The target is a DUF2524 family protein from Bacillaceae.

Target sequence: MMAIYKQMDAMLSKVEETIAMARSEWEEGQKLEYYDQEEYSLLQQRINEVEDELSHLLRSTTPQQRVELERAQARLRQMQNAMILGQ

Starting nanobody, numbered sequentially along the chain: QVQLQESGGGLVQAGDSLRLSCAASGRIDSKYFMGWFRQAPGKEREFVAASRAFDLYADSVKGRFTISRNNAKNTVYLQMNSLKPEDTAVYYCVAASSLTLFFRRNPDGGAYWGQGTQVTVSS

In silico complex, binder last:
């Protein structure tokens, strides 16, 4: 069992790593002019899983604790939307 | 480069477990995705699982298969539980520096591929 601040730090790192990976793969697909439907679906699934984990953690934080988590949530949702629009 | 060698395939009965291993002969750092595709006779290559900082699974194997990795040994493993006849295939180990390259599904795309190991699940 982690202390809440360790849980928050781990969650923020996971969000940053997920966004960075999704962006890197999207950029590589554009450079190579190659898109795999299964890759895209798995990336969307991963992003959705991370967003779900973040949402659960948010429910156990006070308003003072949640500012960074809410910013991370907004960034993750921006990535989710970008992937939906990009197909 | 890098050569990938699979092992652990075989003939088993439905419900059995198998563990596949894939060892890399060259250096593959922790930034590479390592994982598995499979191909049944008359079918296209199908994604099974991949691992780097996190693990990805095809829906058909989720909850039954577990991918794991020993970076010090440059080895990836696939623990296959509750095997079904539909899991019968040649399983290929794949390593790539990105998921995009991993999903190009051929060596010309910059991924390393093993020669494959046969898994046969009888009912």
């Amino acid at each position: 069992m982690m202390a809440i601040y360790k849980q928050m730090d781990a969650m923020l790192s996971k969000v940053e790593e997920t966004i960075a990976m999704a962006r890197s793969e999207w950029e590589e697909g554009q450079k190579l002019e190659y898109y795999d439907q299964e890759e895209y679906s798995l990336l969307q699934q991963r992003i959705n899983e991370v967003e779900d984990e973040l949402s659960h953690l948010l429910r156990s934080t006070t308003p003072q604790q949640r500012v960074e988590l809410e910013r991370a949530q907004a960034r993750l949702r921006q990535m989710q939307n970008a992937m939906i629009l990009g197909q | 480069q890098v050569q990938l060698q699979e092992s652990g395939g075989g003939l088993v009965q439905a419900g059995d477990s198998l563990r596949l291993s894939c060892a890399a002969s060259g250096r593959i750092d922790s930034k590479y995705f390592m994982g598995w595709f499979r191909q049944a006779p008359g079918k296209e290559r199908e994604f099974v699982a991949a691992s780097r900082a996190f693990d990805l699974y095809a829906d058909s194997v989720k909850g039954r298969f577990t991918i794991s990795r020993n970076n010090a040994k440059n080895t990836v493993y696939l623990q296959m539980n509750s095997l079904k006849p539909e899991d019968t295939a040649v399983y290929y180990c794949v390593a790539a520096s990105s998921l995009t390259l991993f999903f190009r599904r051929n060596p010309d795309g910059g991924a390393y591929w093993g020669q494959g190991t046969q898994v046969t699940v009888s009912s």

Every structure and binding effect described here is predicted by computation rather than measured.

## Mutant 1

Is isoleucine in place of the nanobody's Leu99 bad news for predicted binding?

Prediction: Yes, binding suffers badly. In the starting design, this CDR3 leucine rests against target Glu25, Glu39 and Leu43, and its backbone hydrogen-bonds to Glu25. The mutant has no reliable placement on the target. Isoleucine is just as hydrophobic but branches nearer the backbone, so shape probably matters here.

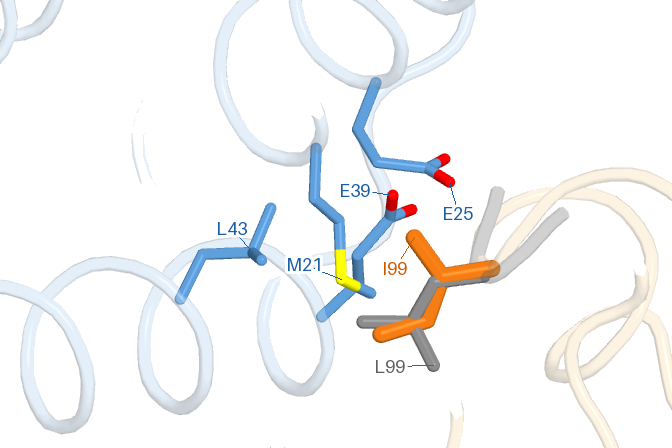
Isoleucine (orange, new) in place of Leu99 (gray, old), with target Met21, Glu25, Glu39 and Leu43 in blue. Each close-up shows one of several predicted models, with close polar atoms joined by dashes; the text counts only contacts that most of the models share.

## Mutant 2

Do proline in place of Thr100, glycine in place of Leu101 and valine in place of Ala111 bring a predicted gain in binding?

Prediction: No, a large loss. Binder Thr100 hydrogen-bonds to target Glu25 and Glu39 through both backbone and side chain. Proline lacks the backbone NH and the hydroxyl, which may explain why no convincing complex forms, though the other changes could contribute.

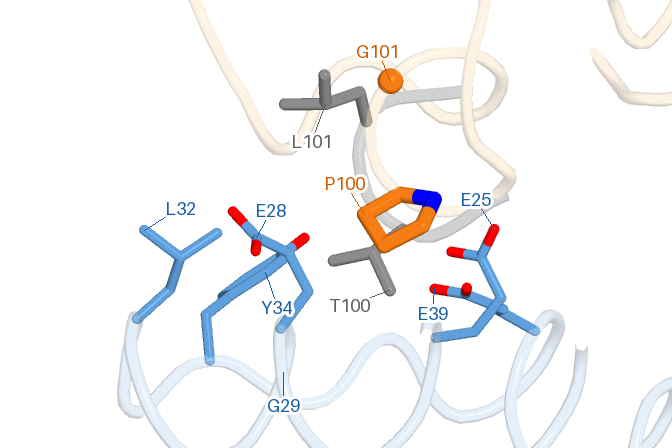
Proline in place of Thr100 and glycine in place of Leu101, near target Glu25, Glu28 and Glu39.

## Mutant 3

Up, down or flat: where does asparagine in place of Phe103 send predicted binding?

Prediction: Far down. This CDR3 ring lies against target Asp36, Glu38, Glu39 and Leu42. With asparagine the docking becomes uncertain, plausibly because a small polar amide covers that patch poorly.

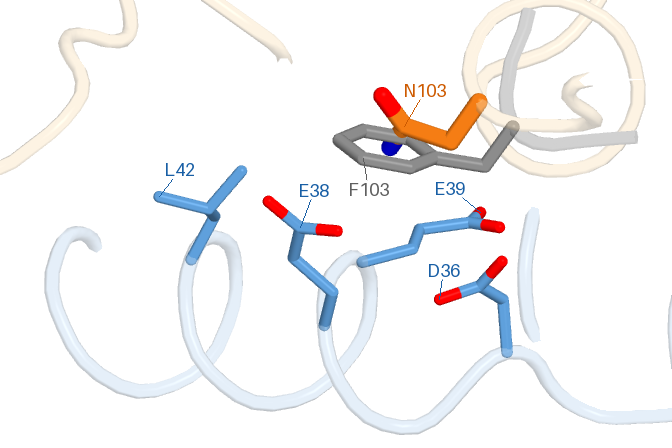
Asparagine in place of Phe103, near target Asp36, Glu38, Glu39 and Leu42.

## Mutant 4

With arginine in place of Leu56, glutamine in place of Leu101 and histidine in place of Phe103, is modelled binding tightened or loosened?

Prediction: Greatly loosened, by the look of it. Both leucines only graze the target, whereas binder Phe103 packs broadly. No dependable pose emerges, and losing the phenylalanine is a likely but unproven cause.

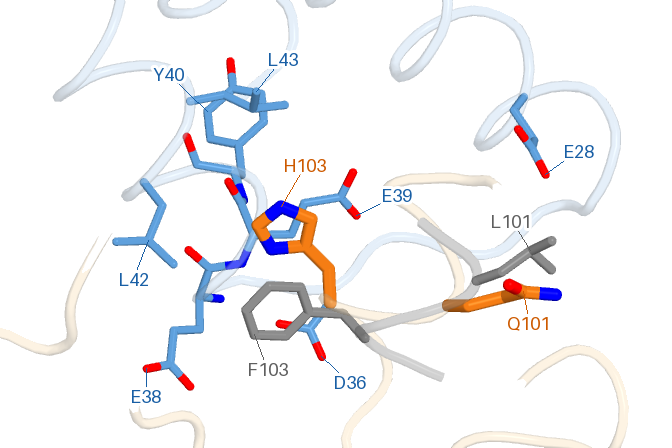
Histidine in place of Phe103 and glutamine in place of Leu101, overlaid on the earlier pose near target Glu28, Glu39 and Leu42.

## Mutant 5

What would you expect lysine in place of Phe103 to do to binding?

Prediction: Probably weaken it sharply. A positive charge looks attractive beside target Asp36, Glu38 and Glu39, yet the mutant finds no settled position. The site seems to value nonpolar packing above charge pairing.

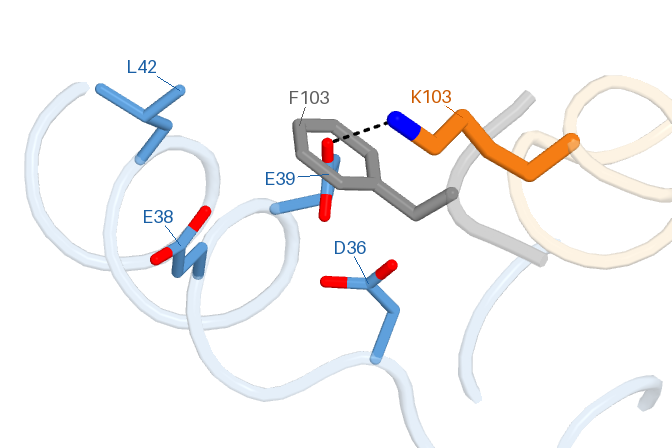
Lysine in place of Phe103, near target Asp36, Glu38, Glu39 and Leu42.

## Mutant 6

Are tyrosine in place of Phe33, serine in place of Leu99 and serine in place of Arg104 bad news for predicted binding?

Prediction: Yes, binding suffers heavily. Binder Phe33 only brushes target Glu25, but Leu99 packs against the target's helices and Arg104 against its Tyr34. Small serines may leave gaps, though the complex is too uncertain to show this.

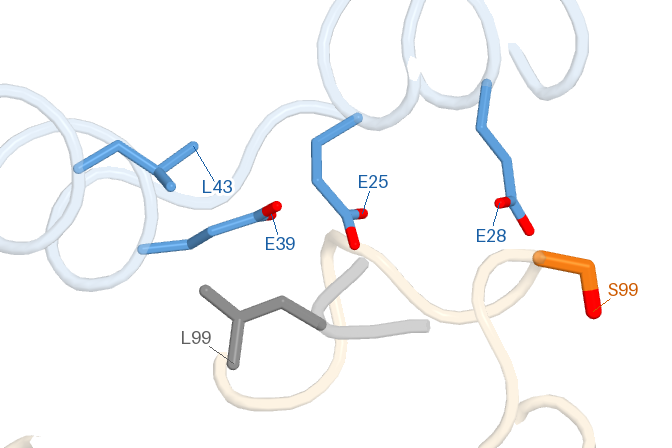
Serine in place of Leu99, overlaid on the earlier pose near target Glu25, Glu39 and Leu43.

## Mutant 7

Should tryptophan in place of Tyr57, glutamine in place of Thr100 and asparagine in place of Arg105 count as a predicted gain?

Prediction: No, binding falls steeply. Binder Tyr57 hardly meets target Leu42, but Thr100 is well hydrogen-bonded, and Arg105 forms salt bridges with target Asp36 and Glu38 that neutral asparagine cannot make. Without a trustworthy pose, the cause stays open.

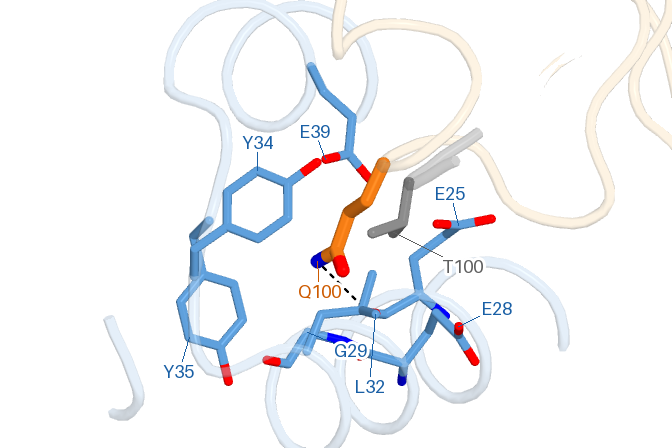
Glutamine in place of Thr100, near target Glu25, Tyr34 and Glu39.

## Mutant 8

Does predicted binding go up, down or stay flat with leucine in place of Arg52, aspartate in place of Phe54 and asparagine in place of Thr100?

Prediction: Down. In CDR2, Leu52 makes no steady contact, and Asp54 gains a salt bridge to target Arg46 but gives up the ring's packing on Met21. Binder Asn100 reaches the backbone of target Tyr34 but lacks threonine's side-chain bonds to Glu25 and Glu39. The losses apparently outweigh the gains.

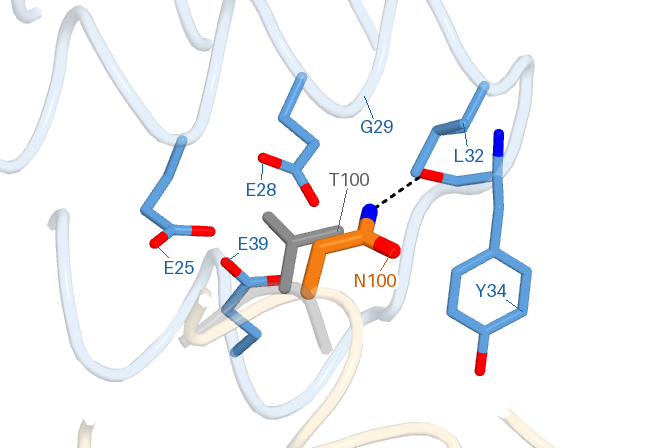
Asparagine in place of Thr100, near target Glu25, Tyr34 and Glu39.

## Mutant 9

Does valine in place of Leu56 tighten or loosen modelled binding?

Prediction: It appears to loosen it. The CDR2 leucine skims target Leu42 and Arg46. Valine packs against Leu42, but binder Leu99 loses its packing on target Glu25, suggesting that a local gain can disturb the fit elsewhere.

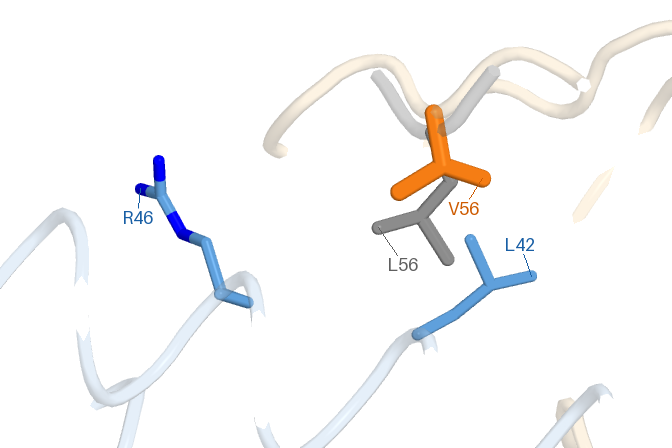
Valine in place of Leu56, near target Leu42 and Arg46.

## Mutant 10

What, if anything, would you expect glutamine in place of Asp55 to do to binding?

Prediction: Probably strengthen it. Neither residue at this CDR2 position steadily touches the target, so contacts do not explain the gain. Removing a negative charge may help against so acidic a surface. This mutant replaces the starting nanobody as the working design.

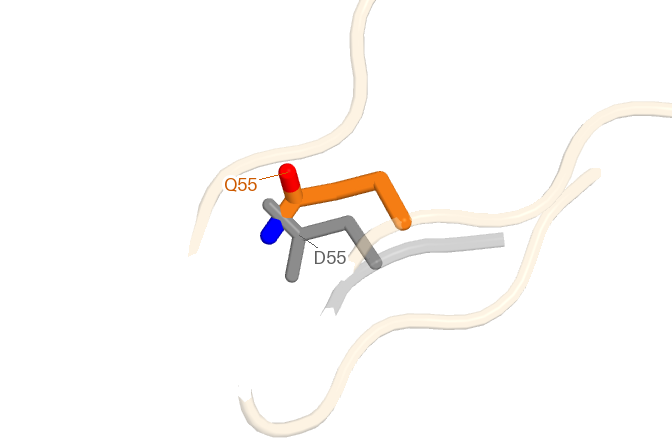
Glutamine in place of Asp55, with no target residue close enough to draw.

## Mutant 11

Is tryptophan in place of Leu101 bad news for predicted binding?

Prediction: Yes, binding suffers greatly. Where leucine lightly touches target Glu28 and Leu32, tryptophan hydrogen-bonds to the first and leans on the second. Binder Ser98 loses its own bond to that glutamate, but the contacts hardly explain so large a drop.

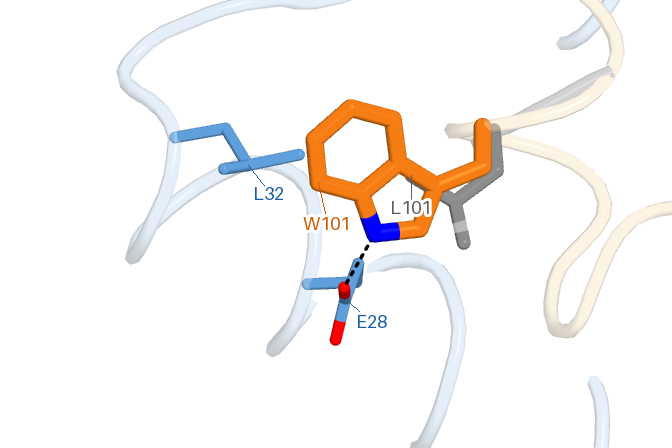
Tryptophan in place of Leu101, near target Glu28 and Leu32.

## Mutant 12

Do isoleucine in place of Thr100, arginine in place of Leu101 and methionine in place of Phe102 bring a predicted gain in binding?

Prediction: Yes, binding improves. Binder Ile100 keeps only the backbone hydrogen bond to target Glu25, but adds packing on Tyr34 and Glu39. Binder Arg101 forms a salt bridge with target Glu28 and lies along Leu32, which suits its charged tip and long stem. Met102, like its predecessor, makes no steady contact. Some contacts elsewhere lapse and no single change can be credited, but all three enter the working design.

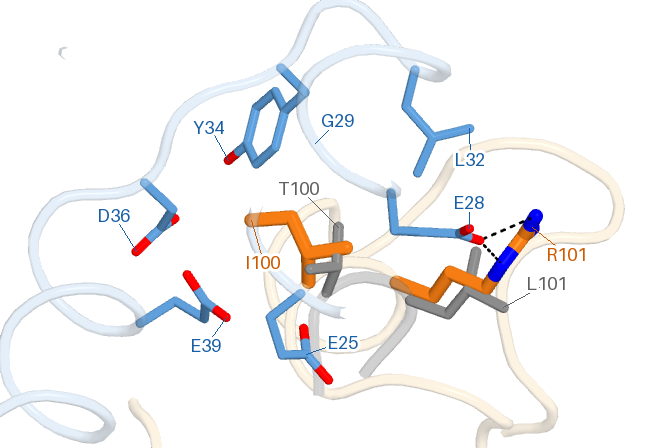
Isoleucine in place of Thr100 and arginine in place of Leu101, near target Glu28, Leu32, Tyr34 and Glu39.

## Mutant 13

Up, down or flat: how does predicted binding respond to glutamine in place of Phe54, methionine in place of Ile100 and lysine in place of Arg101?

Prediction: Down. Binder Gln54 trades ring packing for hydrogen bonds to target Thr18 and Arg46, and Met100 adds contact with target Gly29. Lys101 keeps the charge but loses the salt bridge to target Glu28 and the packing on Leu32. Losing the ring or arginine's reach may be responsible.

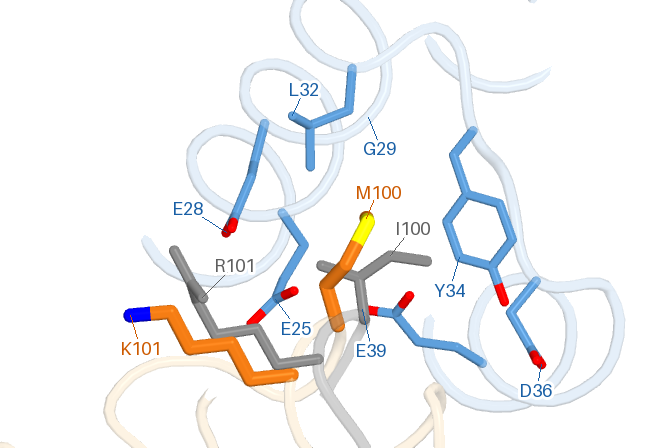
Methionine in place of Ile100 and lysine in place of Arg101, near target Glu28, Gly29 and Leu32.

## Mutant 14

In the current working design, does isoleucine in place of Leu99 tighten or loosen modelled binding?

Prediction: It seems to loosen it. Isoleucine keeps the contacts with target Glu25 and adds Glu39. However, binder Leu56 comes away from target Leu42, and binder Arg105 loses its salt bridge to target Asp36. The different branching may shift how the nanobody sits.

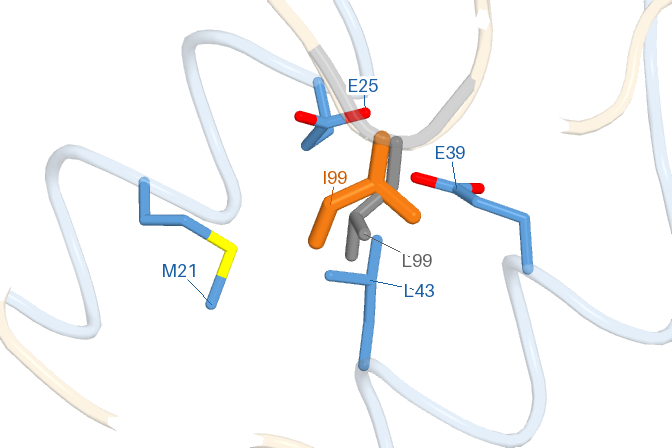
Isoleucine in place of Leu99, near target Glu25, Glu39 and Leu43.

## Mutant 15

How would you expect valine in place of Leu56, lysine in place of Arg101 and valine in place of Phe103 to affect binding?

Prediction: They probably weaken it severely. Each shortens a side chain that engages the target, around its Arg46, Glu28 and Glu39 respectively. No credible docking remains, perhaps because too much reach is lost at once.

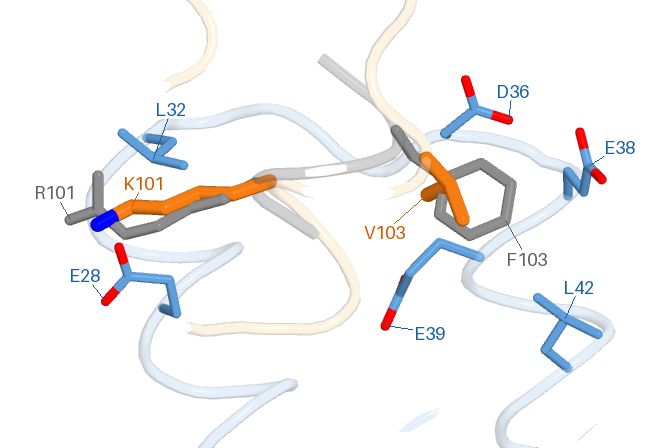
Valine in place of Phe103 and lysine in place of Arg101, near target Glu28, Glu39 and Leu42.

## Mutant 16

Are tryptophan in place of Tyr32, methionine in place of Phe103 and serine in place of Ala111 bad news for predicted binding?

Prediction: No, good news: binding rises. Long, nonpolar Met103 still covers target Asp36, Glu38, Glu39 and Leu42, though the backbone bond to Tyr34 goes. Binder Leu99 shifts its packing from target Glu25 to Leu42 and Leu43, a more hydrophobic match. Binder positions 32 and 111 make no steady contact before or after, but could contribute indirectly. All three changes join the working design.

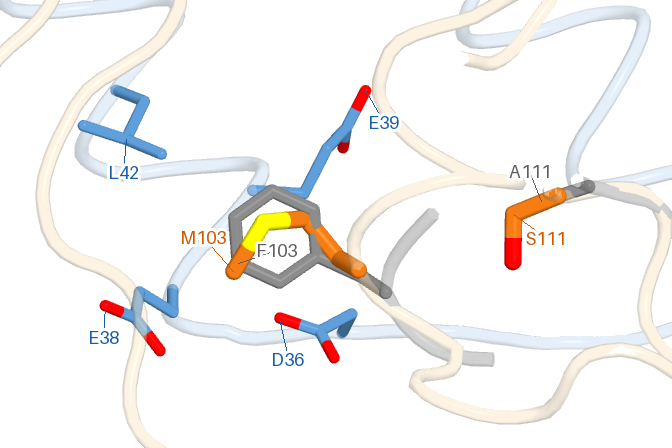
Methionine in place of Phe103 and serine in place of Ala111, with target Asp36, Glu38, Glu39 and Leu42.

## Mutant 17

Should serine in place of Lys31, glycine in place of Asp108 and glutamate in place of Gly109 count as a predicted gain?

Prediction: No, binding is about the same. These CDR1 and CDR3 positions have no lasting contact with the target in either form, and the changes are not kept.

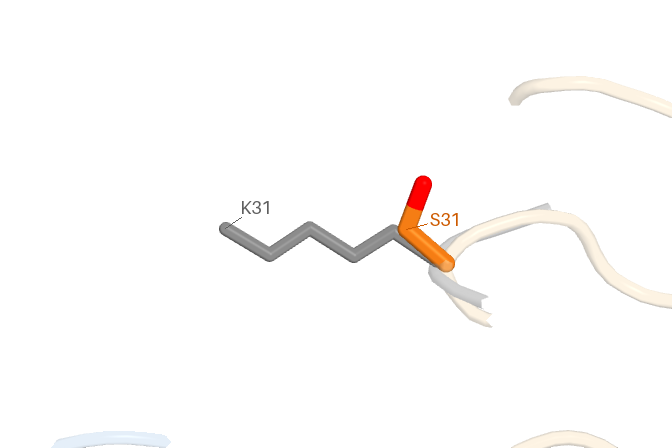
Serine in place of Lys31, with no target residue close enough to draw.

## Mutant 18

Is predicted binding up, down or flat with threonine in place of Ile28, serine in place of Lys31 and glutamate in place of Gly109?

Prediction: Roughly flat. Neither the old nor the new residues steadily engage the target, which probably explains the tolerance. The working design stays as it is.

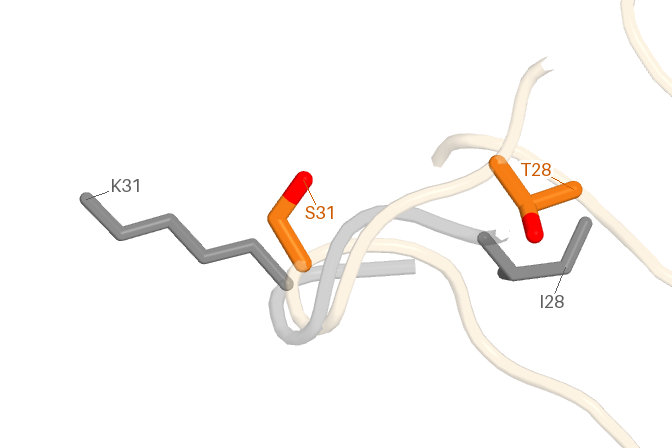
Threonine in place of Ile28 and serine in place of Lys31, with no target residue close enough to draw.

## What this target wants

The best design is mutant 16, predicted to bind far better than the start and modelled with a confident interface. Its accumulated changes are Trp32, Gln55, Ile100, Arg101, Met102, Met103 and Ser111.

Final sequence: QVQLQESGGGLVQAGDSLRLSCAASGRIDSKWFMGWFRQAPGKEREFVAASRAFQLYADSVKGRFTISRNNAKNTVYLQMNSLKPEDTAVYYCVAASSLIRMMRRNPDGGSYWGQGTQVTVSS

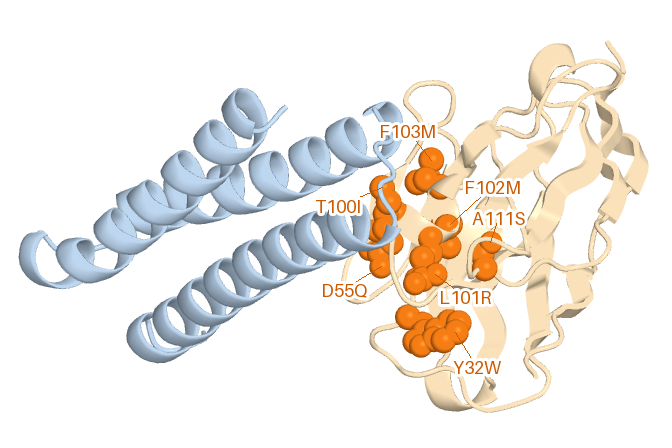
The final complex, with the target pale blue, the binder pale orange and the changed side chains as orange spheres.

The predictions favor a CDR3 with a nonpolar center flanked by arginines. Binder Leu99 packs on target Glu39, Leu42 and Leu43, binder Ile100 meets target Glu28, Tyr34 and Glu39, and both backbones hydrogen-bond to target Glu25. Binder position 103 suits a large nonpolar side chain, methionine or phenylalanine. Around these, Arg101 pairs with target Glu28, Arg104 rests on target Leu32 and Tyr34, and Arg105 pairs with target Asp36 and Glu38.

Outside CDR3, the models favor hydrophobic support: binder Phe54 against target Met21 and Arg46, and binder Phe47 and Leu56 against target Leu42. The backbone of binder Tyr57 adds a hydrogen bond to target Gln45.

In the binder, the predictions disfavor isoleucine at 99, valine at 56, tryptophan at 101, and asparagine or lysine at 103. Polar replacements for Phe54 and lysine at 101 also fare poorly, though only ever alongside other changes. Even on this acidic surface, they favor positive charge that borders the nonpolar packing and leaves it intact.